Tuning a nanobody against a Rufibacter phage ABA sandwich protein

The starting design is a 125-residue nanobody modelled against a phage ABA sandwich domain-containing protein from Rufibacter, possibly just one domain of it.

Target: MMAFEFFLGGYGRSNFWVRLQDGYLHCAEGMGPYVEQEKTVSITDRPVWQNLVVFLENCRWKKKYVEMICDGTQWELNWQTPQQKLKSYGSNHYPADFDQFLILLNACLLEAGFTINQ

Starting nanobody: EVQLVESGGGLVEAGGSLRLSCVASGLTDEIKAMAWFRQVPGQEREFVSHIYIRFNFIYYADSVKGRFTISRDNAKNAMYLQMNELKPDDTAVYYCAAVTSIIYRILDPKSYSFWGQGTQVTVSS

Predicted complex (target, then binder):
């Protein structure tokens, strides 16, 4: 009963989608509405995934990080376990440790050659 | 659940305009994105336009870019499609669609969980 979904994207830039399903991270990248690359990565018994889980379990993100700007980068995180529910989103504004989150997530995606850029 | 109802279709001469509406009801707070698709009989549904509800960022199919404008009225839970410079090739049943997950394929009808009944647009030459 562990759920993980992450989106980062926006107008005029690459969009990234990541979803945990059946022990795999399913990730996609594309410009606008098009998907240009899709990869899957196992999380089973992976220390890099455990590191990300520890980060998320200690995560204190607010629900909303928004600046009054029309374009730019938007992101959304859904994380849920039996013990924790975290839903956080933003537009051109980020938690202080957002870069660390991306480092940990990208470590999970590395073996597929997939990298999410802010 | 989410219910979607389209309106505004009709018969119009080439070069004319129509404005489609889609009104959402039910658990509308869970909607993440709304889209317009269209379908010619015997063909699969074709992507037209998409709007992400929370951040109002928008995509269009290349065939309608510059002629169609999607917009939303947050207070009324409504989405609109302003269709200008209509061509006979735009003739189709237009469907409103919605999704409640942040992970979906914008162009793929199978990613959308909720659909309206459709509204016919017919463009005569």
């Amino acid at each position: 009963m562990m759920a993980f979904e992450f989106f980062l994207g926006g107008y005029g830039r690459s969009n990234f989608w990541v979803r945990l399903q059946d022990g795999y991270l399913h990730c996609a990248e594309g410009m606008g509405p098009y998907v240009e690359q899709e990869k899957t990565v196992s999380i089973t018994d992976r220390p890099v995934w455990q590191n990300l889980v520890v980060f998320l379990e200690n995560c204190r993100w607010k629900k909303k990080y928004v600046e009054m700007i029309c374009d730019g980068t938007q992101w959304e995180l859904n994380w849920q376990t039996p013990q924790q529910k975290l839903k956080s989103y933003g537009s051109n504004h980020y938690p202080a440790d957002f870069d660390q989150f991306l480092i940990l997530l990208n470590a999970c995606l590395l073996e597929a050659g997939f990298t999410i850029n802010q | 659940e989410v219910q979607l109802v389209e309106s505004g279709g009709g018969l119009v001469e080439a070069g004319g305009s129509l404005r489609l509406s889609c009104v959402a009801s039910g658990l509308t707070d869970e909607i993440k994105a709304m889209a317009w698709f269209r379908q010619v009989p015997g063909q699969e549904r074709e992507f037209v336009s998409h709007i992400y509800i929370r951040f109002n960022f928008i995509y269009y199919a290349d065939s309608v870019k510059g002629r169609f404008t999607i917009s939303r009225d947050n207070a009324k839970n409504a989405m609109y499609l302003q269709m200008n410079e209509l061509k006979p090739d735009d003739t189709a049943v237009y469907y409103c669609a919605a999704v409640t997950s942040i992970i979906y394929r914008i162009l793929d009808p199978k990613s959308y969980s909720f659909w309206g009944q459709g509204t016919q647009v017919t463009v005569s030459s």

Numbering runs sequentially along each chain, without an antibody scheme. The nanobody sits largely on the target's strands. Its K32 (CDR1), Y52 and R54 (CDR2) converge on target E76, while F55, F57 and Y59 cover Y89, F7 and P33, respectively. CDR3 stretches from target E5 to the P33/Y34 region and E38.

All structures and effects here are computed, and none is measured in the laboratory. Each variant is compared with the reference, meaning the best design so far.

1. Problem: What does R54F do in CDR2? Solution: It scores below the starting design and is dropped. R54 forms a salt bridge with target E76 and lies against Y89, whereas the variant has no reliable pose. A rigid ring may fit this spot poorly.

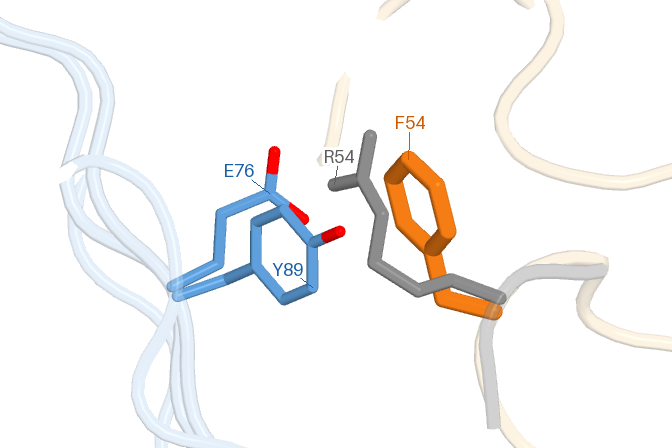
R54F beside target E76 and Y89, with the old side chain gray, the new one orange and target residues blue. Dashes in these pictures mark polar contacts in a single prediction; the discussion ignores those that don't recur across predictions.

2. Problem: How does I102D fare in CDR3? Solution: It is expected to reduce affinity, so I102 stays. Isoleucine rests against target E5, F6 and E76. Aspartate yields no trustworthy pose, plausibly because it trades a fitted hydrocarbon for a negative charge near two glutamates.

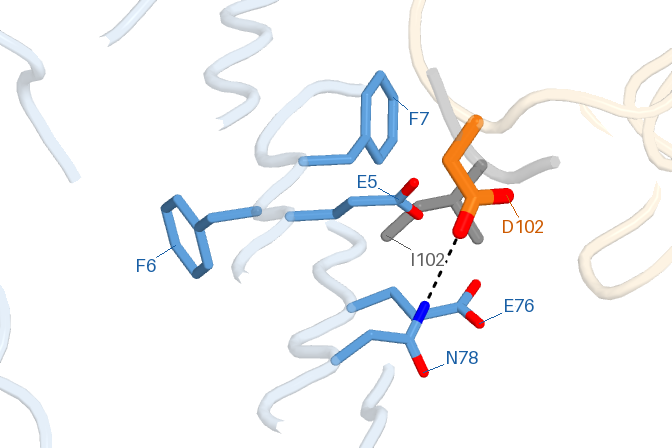
I102D with target E5, F6, F7, E76 and N78.

3. Problem: What follows from R105F in CDR3? Solution: The variant scores above the reference and replaces it. R105 touches target V35 and pairs with E38. Phenylalanine gives up that salt bridge but lies against A28, V35 and E38, suggesting that covering this partly nonpolar patch matters more than matching its charge.

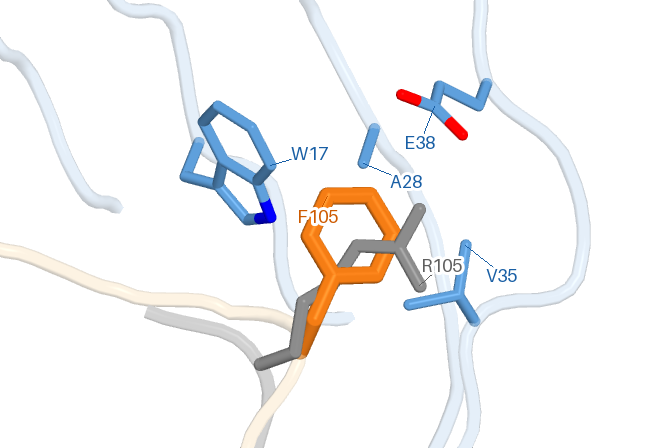
R105F with target W17, A28, V35 and E38.

4. Problem: And F105I, at the same position? Solution: Affinity is expected to fall sharply, and F105 remains. With the ring gone from target A28, V35 and E38, no dependable pose emerges. Hydrophobicity alone seems insufficient, since isoleucine is shorter and lacks a flat face.

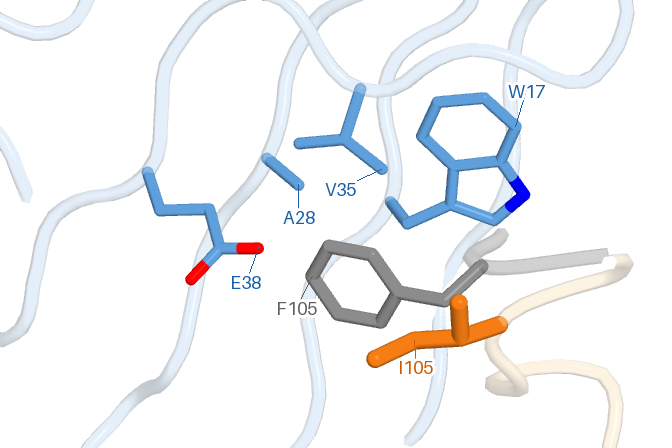
F105I with target W17, A28, V35 and E38.

5. Problem: What is the effect of Y59I in CDR2? Solution: It scores far below the reference and is discarded. Y59 lies on target G32 and P33, but the isoleucine variant cannot be placed with confidence. Aromatic rings stack well on proline and exposed backbone, which may be what this loop requires.

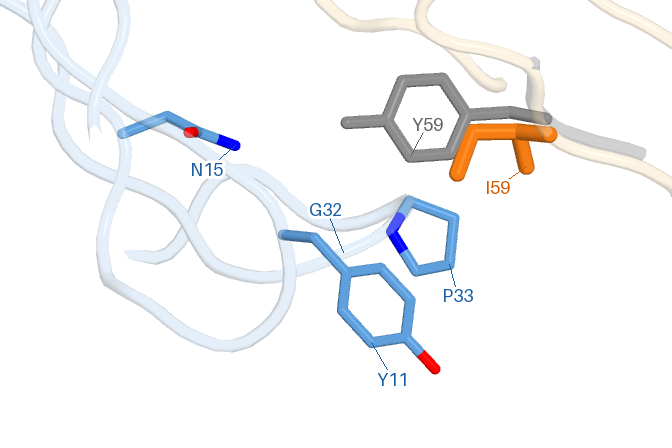
Y59I with target Y11, N15, G32 and P33.

6. Problem: Does F105Y change anything? Solution: It scores about level with the reference, which keeps F105. Tyrosine still meets target V35 and E38, adding a hydrogen bond to E38 but losing A28. Nanobody F55 also reaches target G90. The shared ring appears to matter more than the hydroxyl.

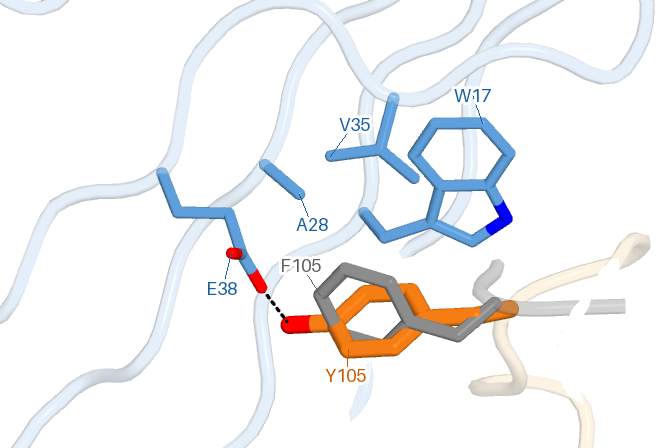
F105Y with target W17, A28, V35 and E38.

7. Problem: Where does S101T in CDR3 lead? Solution: It is expected to enhance affinity and is carried forward. In the reference, S101 only grazes target E5. Threonine contacts both E5 and R19 and hydrogen-bonds to R19, while nanobody Y52 gains target F7. A somewhat larger side chain probably reaches this surface better.

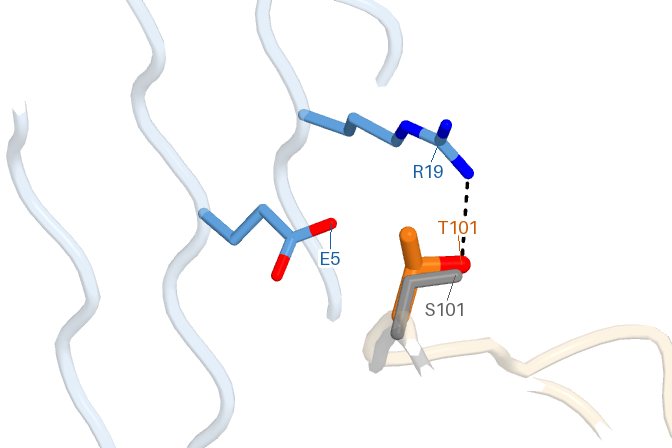
S101T with target E5 and R19.

8. Problem: What happens with L107G in CDR3? Solution: The variant falls far below the reference, so L107 is retained. Leucine leans on target Y34, and glycine gives no convincing pose. Removing the side chain likely costs that nonpolar contact and may also loosen the loop.

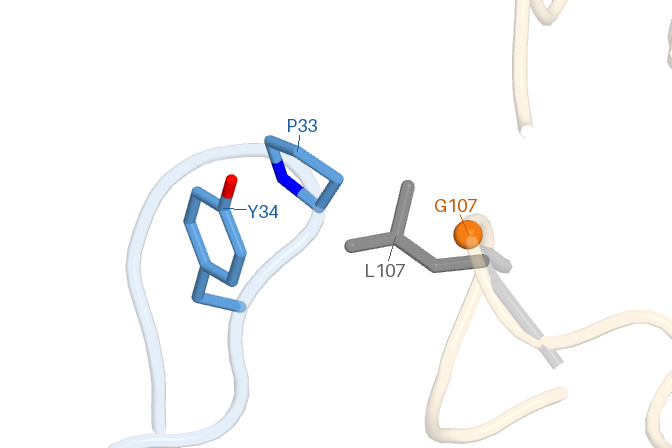
L107G with target P33 and Y34.

9. Problem: How do R54L/T101R, in CDR2 and CDR3, act together? Solution: The pair scores above the reference and takes its place. L54 still touches target E76 and Y89, so the lost salt bridge is evidently dispensable here. R101 lies along target R19, losing threonine's hydrogen bond and E5 contact and bringing like charges together. Nanobody K32 likewise nears target K87, and Y104 gains contact with target E38. These contacts do not explain the gain, and neither mutation can be credited alone.

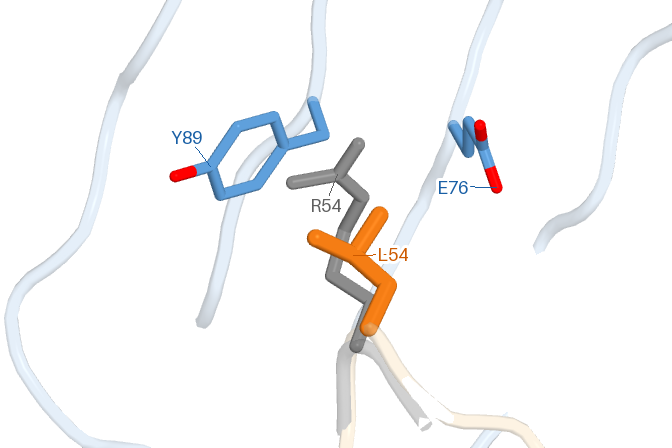
R54L with target E76 and Y89.

10. Problem: What about I102L/Y104V, both in CDR3? Solution: A large drop in affinity is expected, and neither is kept. L102 holds on to target E5 but loses F6, F7, E76 and a backbone hydrogen bond to R19. V104 still meets target W17, A28 and V35, but lacks tyrosine's contact and hydrogen bond with E38. Either set of losses could be responsible.

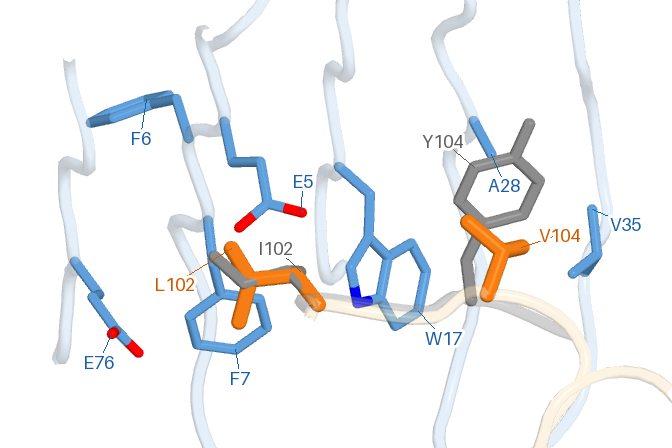
I102L/Y104V with target E5, F6, F7, W17, A28, V35 and E76.

11. Problem: How does Y52R in CDR2 compare? Solution: It scores far below the reference and is set aside. Y52 rests on target F7 and hydrogen-bonds to E76. Arginine could pair with that glutamate in principle, yet no reliable pose results. The combination of ring and hydroxyl may be hard to replace.

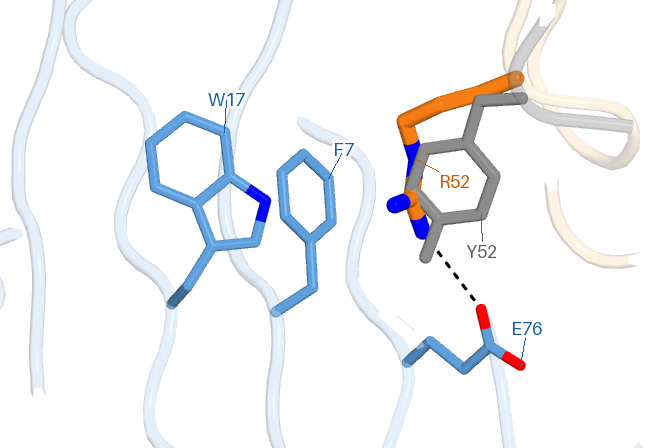
Y52R with target F7, W17 and E76.

12. Problem: What comes of I103N in CDR3? Solution: It is expected to reduce affinity greatly, so I103 stays. The backbone hydrogen bond to target W17 survives, and nanobody L107 gains target P33. However, nanobody Y52 loses F7, Y59 loses Y11, and Y104 loses its hydrogen bond to E38. Isoleucine may therefore act indirectly, by supporting the loop's shape.

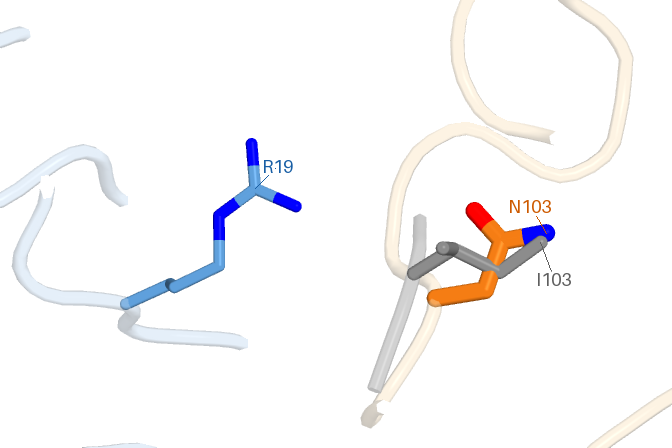
I103N with target R19.

13. Problem: What does I102L do by itself? Solution: It scores far below the reference and is not adopted. Leucine touches target E5, F6 and F7, but loses E76 and the backbone hydrogen bonds to E5 and R19. This mutation thus suffices for a large loss, leaving the effect of Y104V unknown. Isoleucine's branch near the backbone probably helps align the chain with the target's strands.

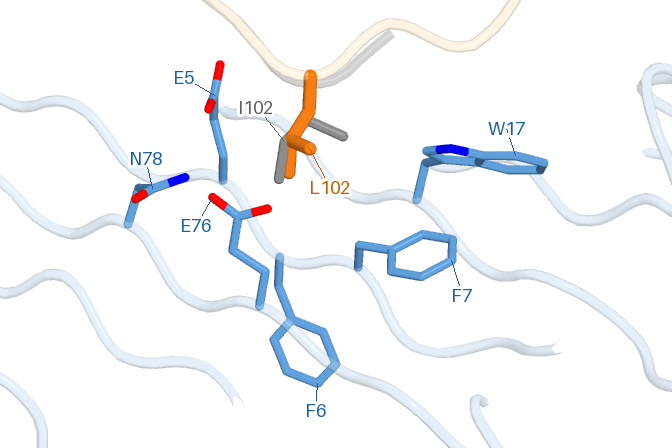
I102L with target E5, F6, F7, W17, E76 and N78.

14. Problem: How does I102H fare? Solution: Expected affinity drops steeply, and I102 again remains. No credible pose replaces isoleucine's fit against target E5, F6, F7 and E76. With aspartate, leucine and histidine all scoring lower, the site seems to select for shape as well as nonpolar character.

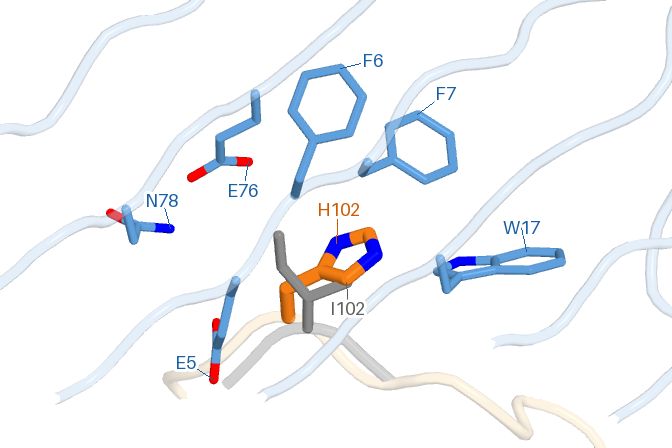
I102H with target E5, F6, F7, W17, E76 and N78.

15. Problem: What is the result of F55Y in CDR2? Solution: It lands far below the reference and is dropped. F55 nestles among target F7, Q74, W75, E76 and Y89, whereas the variant has no dependable pose. So enclosed a site may offer neither room nor a partner for a hydroxyl.

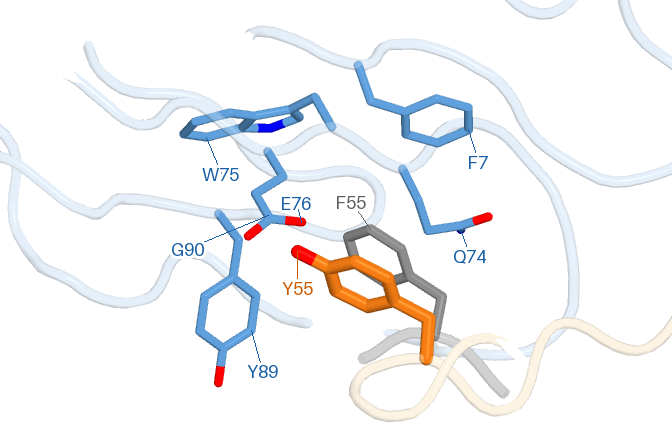
F55Y, laid onto the earlier design's pose, with target F7, Q74, W75, E76, Y89 and G90.

16. Problem: What does F57M bring to CDR2? Solution: It is expected to enhance affinity and becomes the reference. Methionine keeps target F7, G10 and Y11 while releasing Q74. Nanobody F55 gains target I69 and L107 gains P33. Nanobody K32 is no longer close to the like charge of K87, though Y104 stops lying against E38. A flexible side chain may let its neighbours settle better.

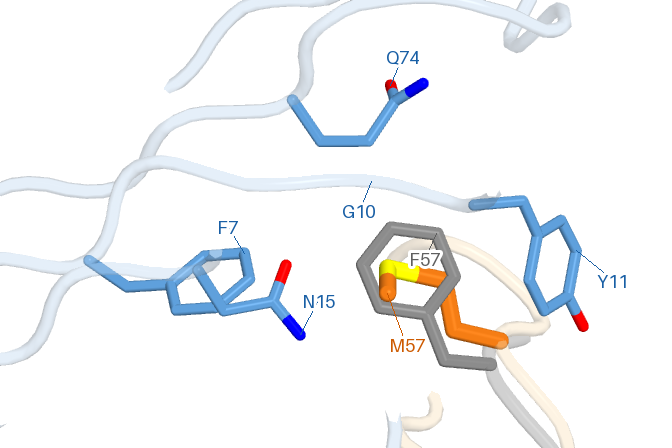
F57M with target F7, G10, Y11, N15 and Q74.

17. Problem: How does Y52R behave alongside M57? Solution: It scores far below the reference, which is unchanged. This time arginine is modelled touching target F7 and forming a salt bridge with E76. Nanobody F55, however, leaves target F7, I69 and W75 for V66, G90 and S91. The salt bridge apparently cannot make up for losing tyrosine and displacing that ring.

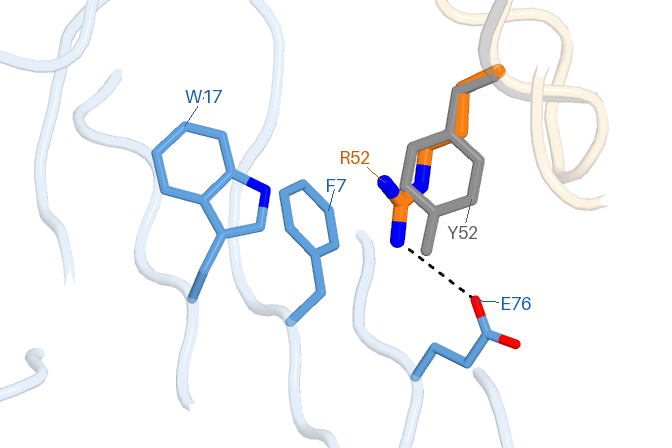
Y52R with target F7, W17 and E76.

The best design is the variant from step 16, carrying R54L/F57M/S101R/R105F relative to the start. It scores far above the starting design, with a confidently predicted interface.

Final nanobody: EVQLVESGGGLVEAGGSLRLSCVASGLTDEIKAMAWFRQVPGQEREFVSHIYILFNMIYYADSVKGRFTISRDNAKNAMYLQMNELKPDDTAVYYCAAVTRIIYFILDPKSYSFWGQGTQVTVSS

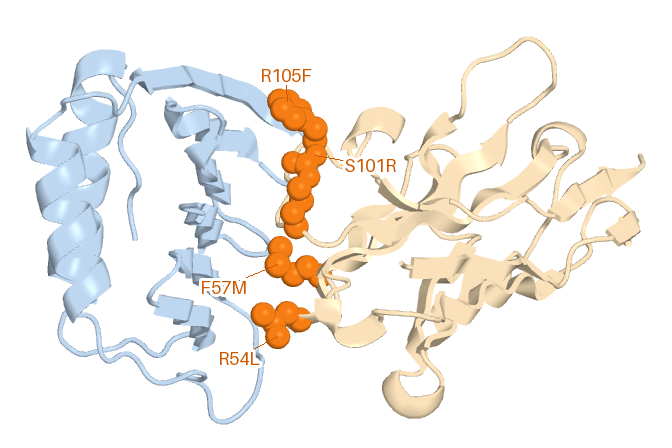
The final complex, with the target pale blue, the nanobody pale orange and side chains that differ from the start as orange spheres.

For this target, the predictions favor close nonpolar fit with a few polar anchors. Around target F7 and E76, they favor nanobody Y52 for its ring and hydroxyl, an unsubstituted ring at F55, flexible methionine at 57 and isoleucine at 102, whose backbone bonds to target strands. K32 supplies a salt bridge to E76, though it is never varied. The target's P33/Y34 region suits an aromatic at nanobody 59 and leucine at 107, while V35 and E38 suit phenylalanine or tyrosine at 105. Isoleucine is preferred at 103, perhaps as a support. Threonine scores above serine at 101, and L54 and R101 are supported only as a pair.

The predictions argue against phenylalanine at 54, a hydroxyl at 55, asparagine at 103, glycine at 107, replacing the rings at 59 or 105 with isoleucine, and even a conservative swap at 102. Above all, an acidic target residue is no guarantee that arginine will score best beside it, as positions 52 and 105 show.